# Side-chain substitutions in a minibinder against an acyl-CoA thioesterase

A tyrosine marked this site on the acyl-CoA thioesterase from a Gemmatimonadales bacterium. Sitting at the end of a β-strand, beside a helix, it offered a binder both backbone hydrogen bonds and an aromatic ring. All structures and binding effects described here were predicted by computation, and none was measured.

Target sequence: MHPEFSSSFRVRSYELDGLGHLNHAVFLNWYEQARFDALEGAGFPPGELAREGWGVHVVRIEVEYRRECRLGDELEVQTRVDEFRNSSMTIRQVMRRGAGAEAGDGGEGGGGGGAGDTREPGELVSEAKVVAVWVGPDGRPMRIPASVREALSEPRTPRRP

Starting 63-residue binder: SDFYFRLIIDVRGGRIEVRFELYDKDDNLLAAEVVRGSGNSRDVHEKAAEYMDKALRRLRAQQ

In the starting model, the binder's first strand ran alongside the target's, with binder F5, L7, I9 and V11 making backbone hydrogen bonds to target Y65, V63, I61 and V59, respectively. Between them, binder R6 and D10 formed salt bridges with target E62 and R60. From the binder's helix, H45 rested on target L28 and E32, and M52 on target H24 and A25.

Each mutant was compared with the parent sequence, meaning the best design up to that point.

## 1. I9Y and V44I

With I9Y in the binder's first strand and V44I in its helix, predicted affinity fell sharply. Y9 kept the backbone bond and packing with target I61 and also reached target L28, while position 44 lost its faint contact with I61. Binder L7 came away from target L28 and V63, and binder S41 lost its hydrogen bond to target H57. The bulky tyrosine may have crowded its neighbours, although the two substitutions were not tested separately.

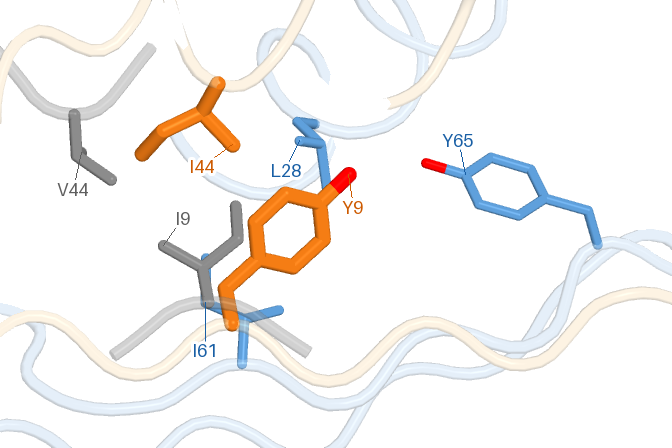
Binder I9Y and V44I are shown with target L28, I61 and Y65, with old side chains gray, new ones orange and target residues blue. Dashes in these pictures mark polar contacts in a single prediction; the text counts only contacts that most of the models share.

## 2. I8V and R42V

The mutant carrying I8V in the first strand and R42V in a loop ranked higher. Valine lay against target E62 just as isoleucine had, and position 42 gave up a marginal contact with target H57. These small differences did not explain the gain. Both substitutions passed into the parent sequence.

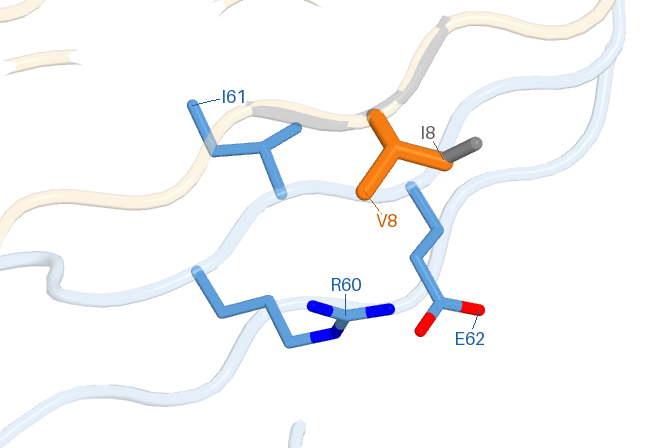
Binder I8V is shown with target R60, I61 and E62.

## 3. V8I and M52H

Combining the reversion V8I with M52H in the helix lowered predicted affinity greatly. Position 8 still touched target E62. In the parent sequence, M52 spread across target H24, A25 and L28, whereas histidine contacted only H24, albeit with an added hydrogen bond. Binder L7 also lost its packing with target V63. A rigid, polar ring probably covered this partly nonpolar patch less well than flexible methionine, but this pair alone could not apportion the loss.

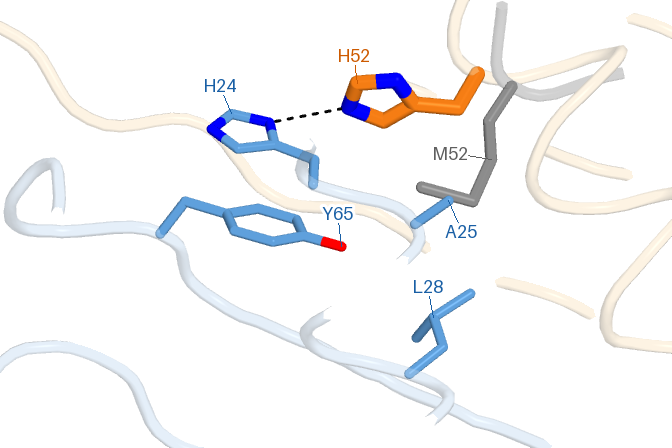
Binder M52H is shown with target H24, A25, L28 and Y65.

## 4. Y4N and A49Q

Y4N, early in the first strand, and A49Q, in the helix, together ranked far worse. Tyrosine had lain against target R66, while the shorter asparagine only grazed Y65 and R66. Position 49 exchanged a slight contact with target A25 for packing against N23. Nearby, binder H45 gained a hydrogen bond to target N29 but left E32. Either the missing aromatic surface or the altered helix contacts could have been responsible.

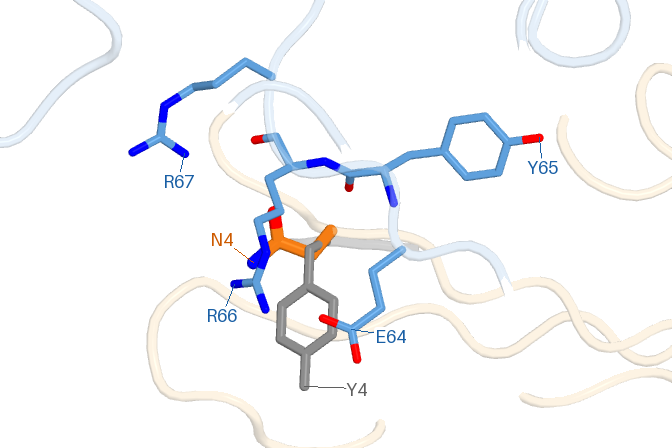
Binder Y4N is shown with target E64, Y65, R66 and R67.

## 5. M52H

On its own, M52H ranked lower than the parent sequence. Histidine again packed against target H24 and hydrogen-bonded to it while abandoning A25 and L28, and binder L7 again lost its packing with target V63. With the substitution isolated, the likely reading was that the new polar bond did not repay the nonpolar contact surrendered.

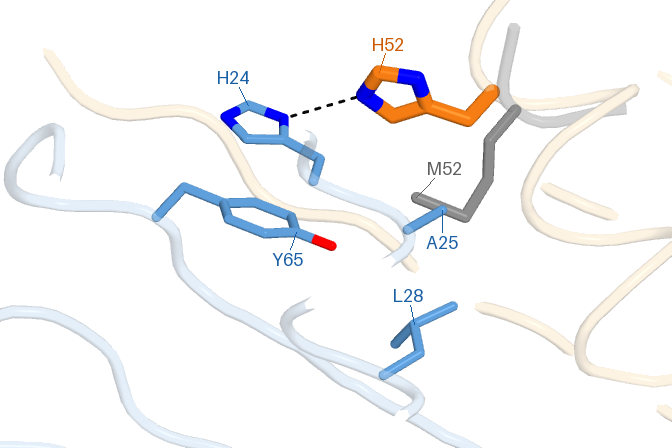
The binder's M52H substitution appears beside target H24, A25, L28 and Y65.

## 6. I9L and M52H

Predicted affinity fell when the strand substitution I9L accompanied M52H. Leucine preserved the backbone bond and packing with target I61, but H52 touched only H24 of methionine's former patch. Binder S1 gained a backbone bond to target A115 and binder F5 reached target H24, while binder L7 lost its packing with L28 and V63. The decline resembled that of M52H alone, so it said little about leucine.

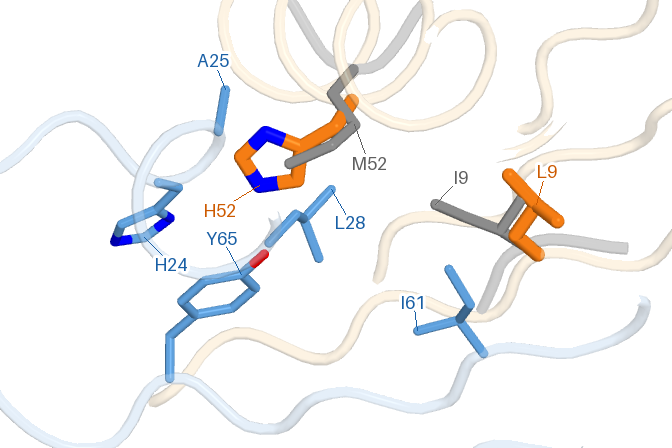
Binder M52H and I9L are shown with target H24, A25, L28, I61 and Y65.

## 7. S1M

S1M, at the binder's N-terminus, left the ranking essentially unchanged. Serine had only brushed target R66 and R67, and methionine found no stable partner. Chain ends are often mobile, which may be why a larger hydrophobic side chain added nothing here. The parent sequence kept serine.

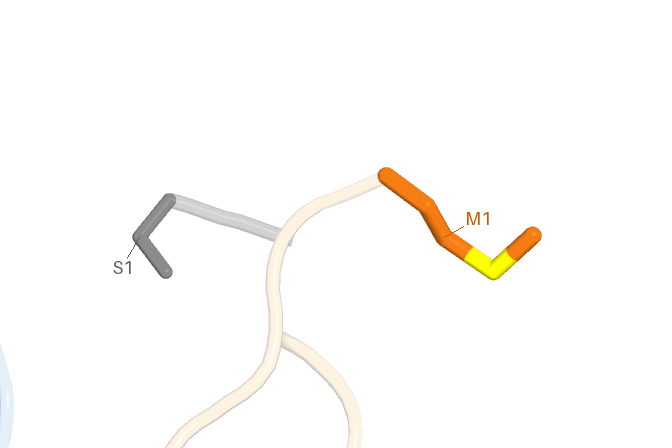
Binder S1M is shown with the old binder laid onto the new pose and no target residue near enough to draw.

## 8. D10F

The first-strand mutant D10F ranked about level with the parent sequence and was not retained. Aspartate had both packed against target R60 and formed a salt bridge with it, and phenylalanine kept only the packing. Aromatic rings can lie favorably against arginine, so one interaction may have replaced another. Alternatively, the salt bridge contributed little.

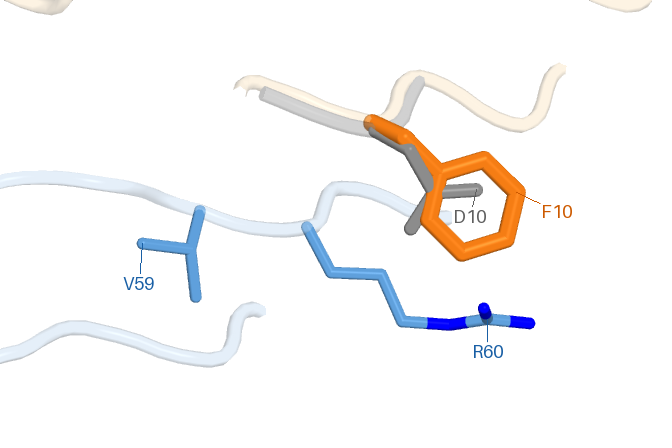
Binder D10F is shown with target V59 and R60.

## 9. F5S and V11I

F5S and V11I, at opposite ends of the paired strand, lowered predicted affinity. Serine held the backbone bond to target Y65 but lost the packing that phenylalanine's ring had supplied. Isoleucine reproduced valine's backbone bond and packing with target V59. The missing ring was therefore the more plausible cause, though neither substitution was tried alone.

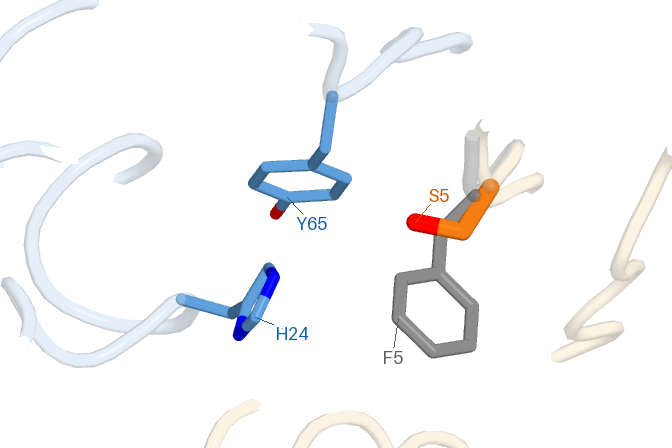
Binder F5S is shown with target H24 and Y65.

## 10. A49Y

A49Y in the binder's helix ranked worse. Alanine had scarcely reached target A25, whereas tyrosine packed against it and hydrogen-bonded to target N29. The added contacts did not account for the decline. One possibility was that a large side chain fitted awkwardly between the helices, which would also agree with the mutant containing A49Q.

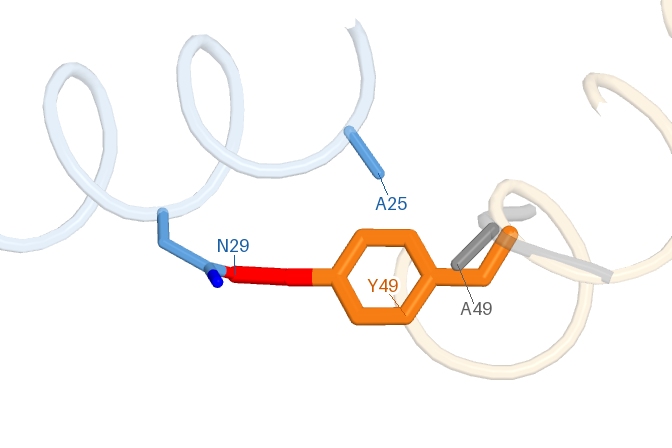
Binder A49Y is shown with target A25 and N29.

## 11. Y4E and R60K

A steep fall in predicted affinity followed Y4E in the strand and R60K near the end of the binder's helix. Glutamate replaced tyrosine's packing against target R66 with a salt bridge, but also brought its negative charge close to target E64. The binder's own R60 had skimmed target D17 and L19, and lysine skimmed only L19. Repulsion and lost aromatic packing at position 4 offered a reasonable explanation, without excluding a cost from R60K.

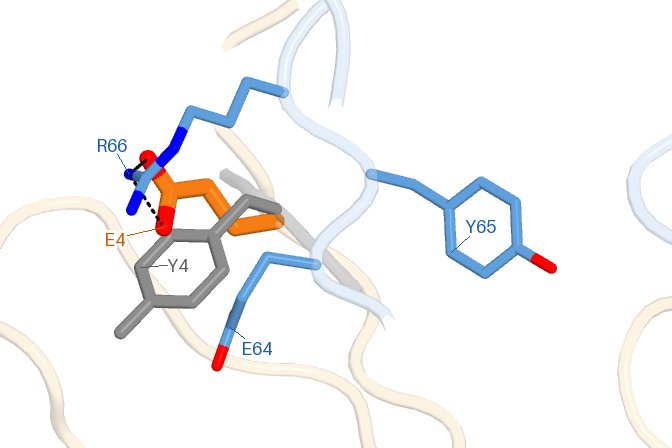
Binder Y4E is shown with target E64, Y65 and R66.

## 12. V8I

The reversion V8I alone made no appreciable difference to the ranking, and valine stayed. Both side chains rested on target E62. Because this mutant differed from the starting binder only by R42V, it suggested that the loop substitution had supplied most of the gain in mutant 2.

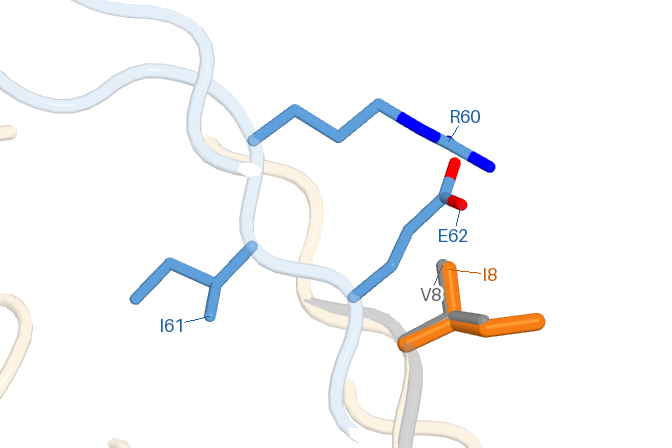
Binder V8I is shown with target R60, I61 and E62.

## 13. V8L

Predicted affinity held roughly steady with V8L, which was not adopted. Where valine had packed against target E62, leucine made only glancing contacts with R60, I61 and E62. Binder D10 stopped packing against target R60, but binder R6 also no longer sat near that arginine's like charge. These changes may have offset each other.

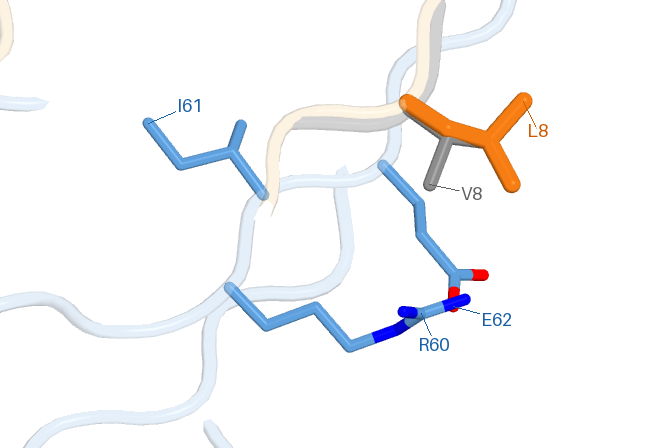
Binder V8L is shown with target R60, I61 and E62.

## 14. D10W and S41W

Introducing two tryptophans, D10W in the strand and S41W in a loop, gave a mutant that ranked lower. W10 lay against target R60 without the salt bridge. W41 lost serine's contact with target H57 and only grazed E32 and V58. Since position 10 had tolerated phenylalanine, S41W was the likelier source of the loss, although tryptophan could have been too large at either site.

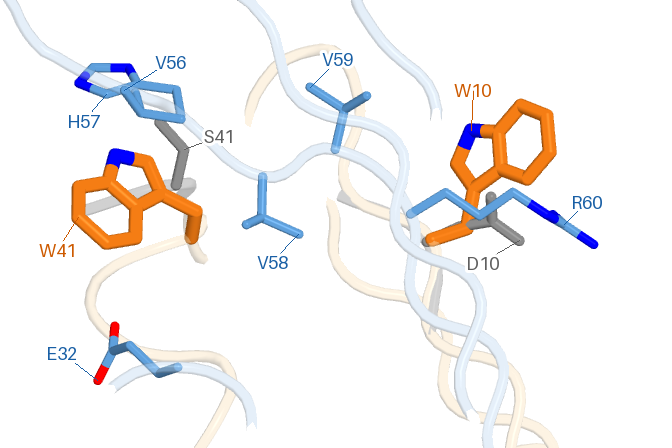
Binder S41W and D10W are shown with target E32, V56, H57, V58, V59 and R60.

## 15. M52V and L56I

The helix substitutions M52V and L56I reduced predicted affinity. Valine hardly reached target H24, A25 and L28, all of which methionine had covered, while position 56 went from a faint contact with H24 to packing against it. As with histidine at position 52, poorer coverage of the patch seemed costly. Both new residues were also β-branched, a shape that helices generally accommodate less readily.

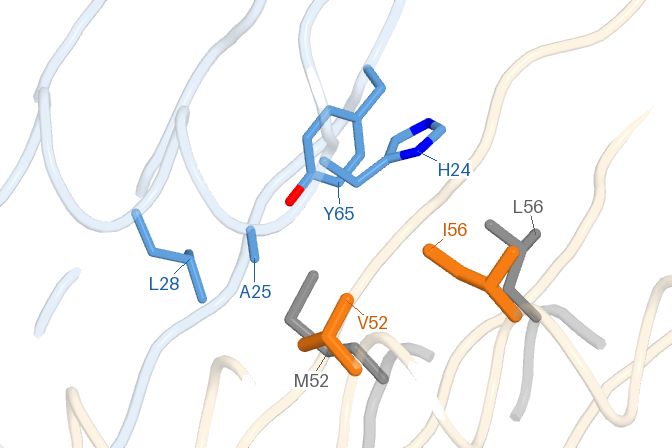
Binder M52V and L56I are shown with target H24, A25, L28 and Y65.

## 16. I9L

With I9L alone, predicted affinity rose. Leucine made the same backbone bond and packing with target I61 as isoleucine, so the contacts revealed no cause. Moving the branch point away from the backbone may have improved the fit without adding tyrosine's bulk. I9L joined I8V and R42V in the parent sequence, its benefit apparently having been masked by M52H in mutant 6.

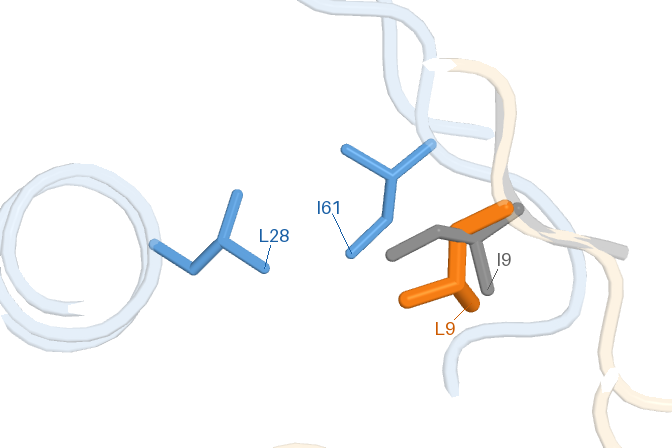
Binder I9L is shown with target L28 and I61.

## 17. V8I

Tried next to the new leucine, V8I ranked about the same as the parent sequence. Position 8 remained against target E62. Binder L9 lost its packing with target I61, at no evident cost, and valine was kept at position 8.

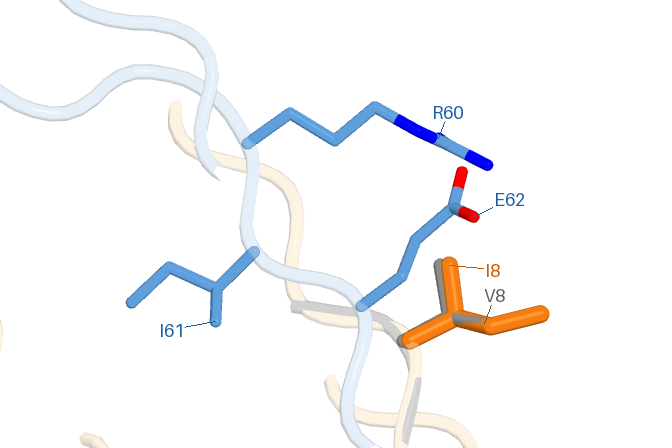
The binder's V8I substitution appears beside target R60, I61 and E62.

## 18. E46Q

The helix mutant E46Q ranked worse. Neither glutamate nor glutamine made a lasting contact with the target, leaving the result unexplained by the interface. Removing the negative charge might have affected the binder's own fold or its longer-range electrostatics.

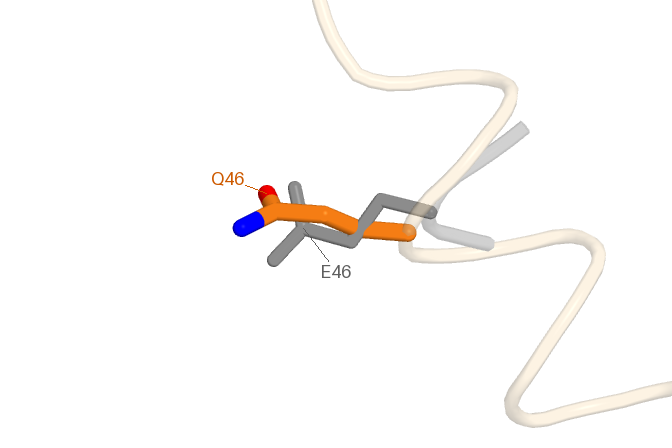
Binder E46Q is shown with no target residue close enough to draw.

## 19. E46Q and Y51V

Pairing E46Q with Y51V, also in the helix, sent predicted affinity far lower. Neither position steadily touched the target before or after, yet binder L9 lost its packing with target I61, and binder F20 with target H24. The drop exceeded that of E46Q alone, suggesting that Y51 helped hold the binder's interface residues in place.

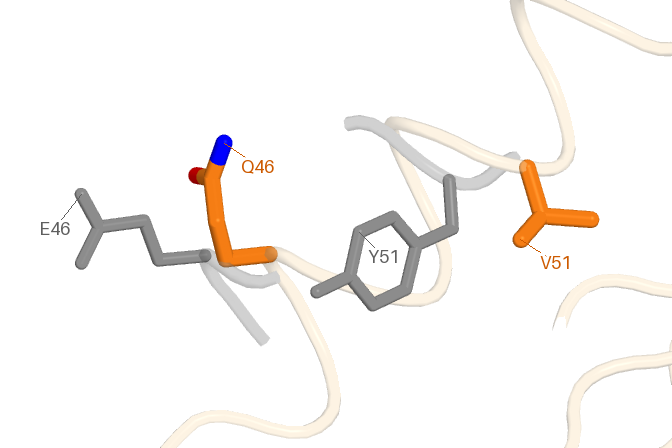
Binder E46Q and Y51V are shown with no target residue close enough to draw.

## The final design and what the predictions favored

Mutant 16, carrying I8V, I9L and R42V, was the best design overall. It ranked higher than the starting binder, and its interface was predicted with confidence.

Final sequence: SDFYFRLVLDVRGGRIEVRFELYDKDDNLLAAEVVRGSGNSVDVHEKAAEYMDKALRRLRAQQ

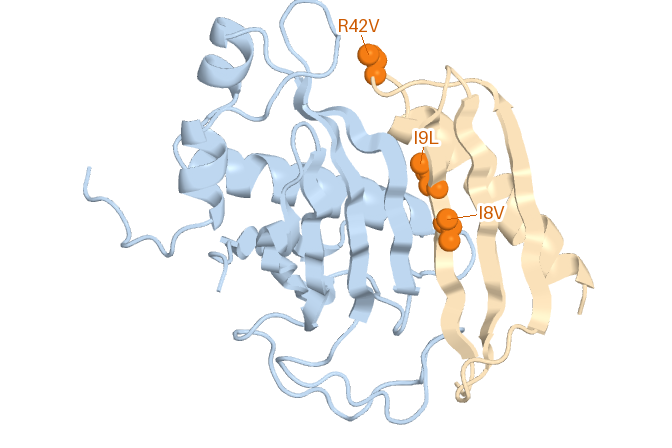
The whole final complex is shown with the target pale blue, the binder pale orange and side chains that differ from the start as orange spheres.

The predictions favored a binder strand paired with target V59 through Y65, with hydrophobic side chains at binder positions 5, 7, 9 and 11. Leucine was the best residue tried at position 9. Aromatic rings at positions 4 and 5, against target R66 and Y65, also appeared useful, although that evidence came from double substitutions. Position 8 accepted valine, isoleucine or leucine, and position 10 accepted aspartate or phenylalanine.

Beyond the strand, the models preferred a long, flexible, nonpolar methionine at binder position 52 to cover target H24, A25 and L28. The best design also had small residues at positions 41 and 49, valine in place of arginine at 42, and E46 and Y51 away from the interface. The predictions argued against short or polar residues at 52 and loss of the charge at 46, and more tentatively against bulky residues at 9, 41 and 49 or an acidic residue beside target E64. A new hydrogen bond or salt bridge did not rescue any mutant that gave up established packing.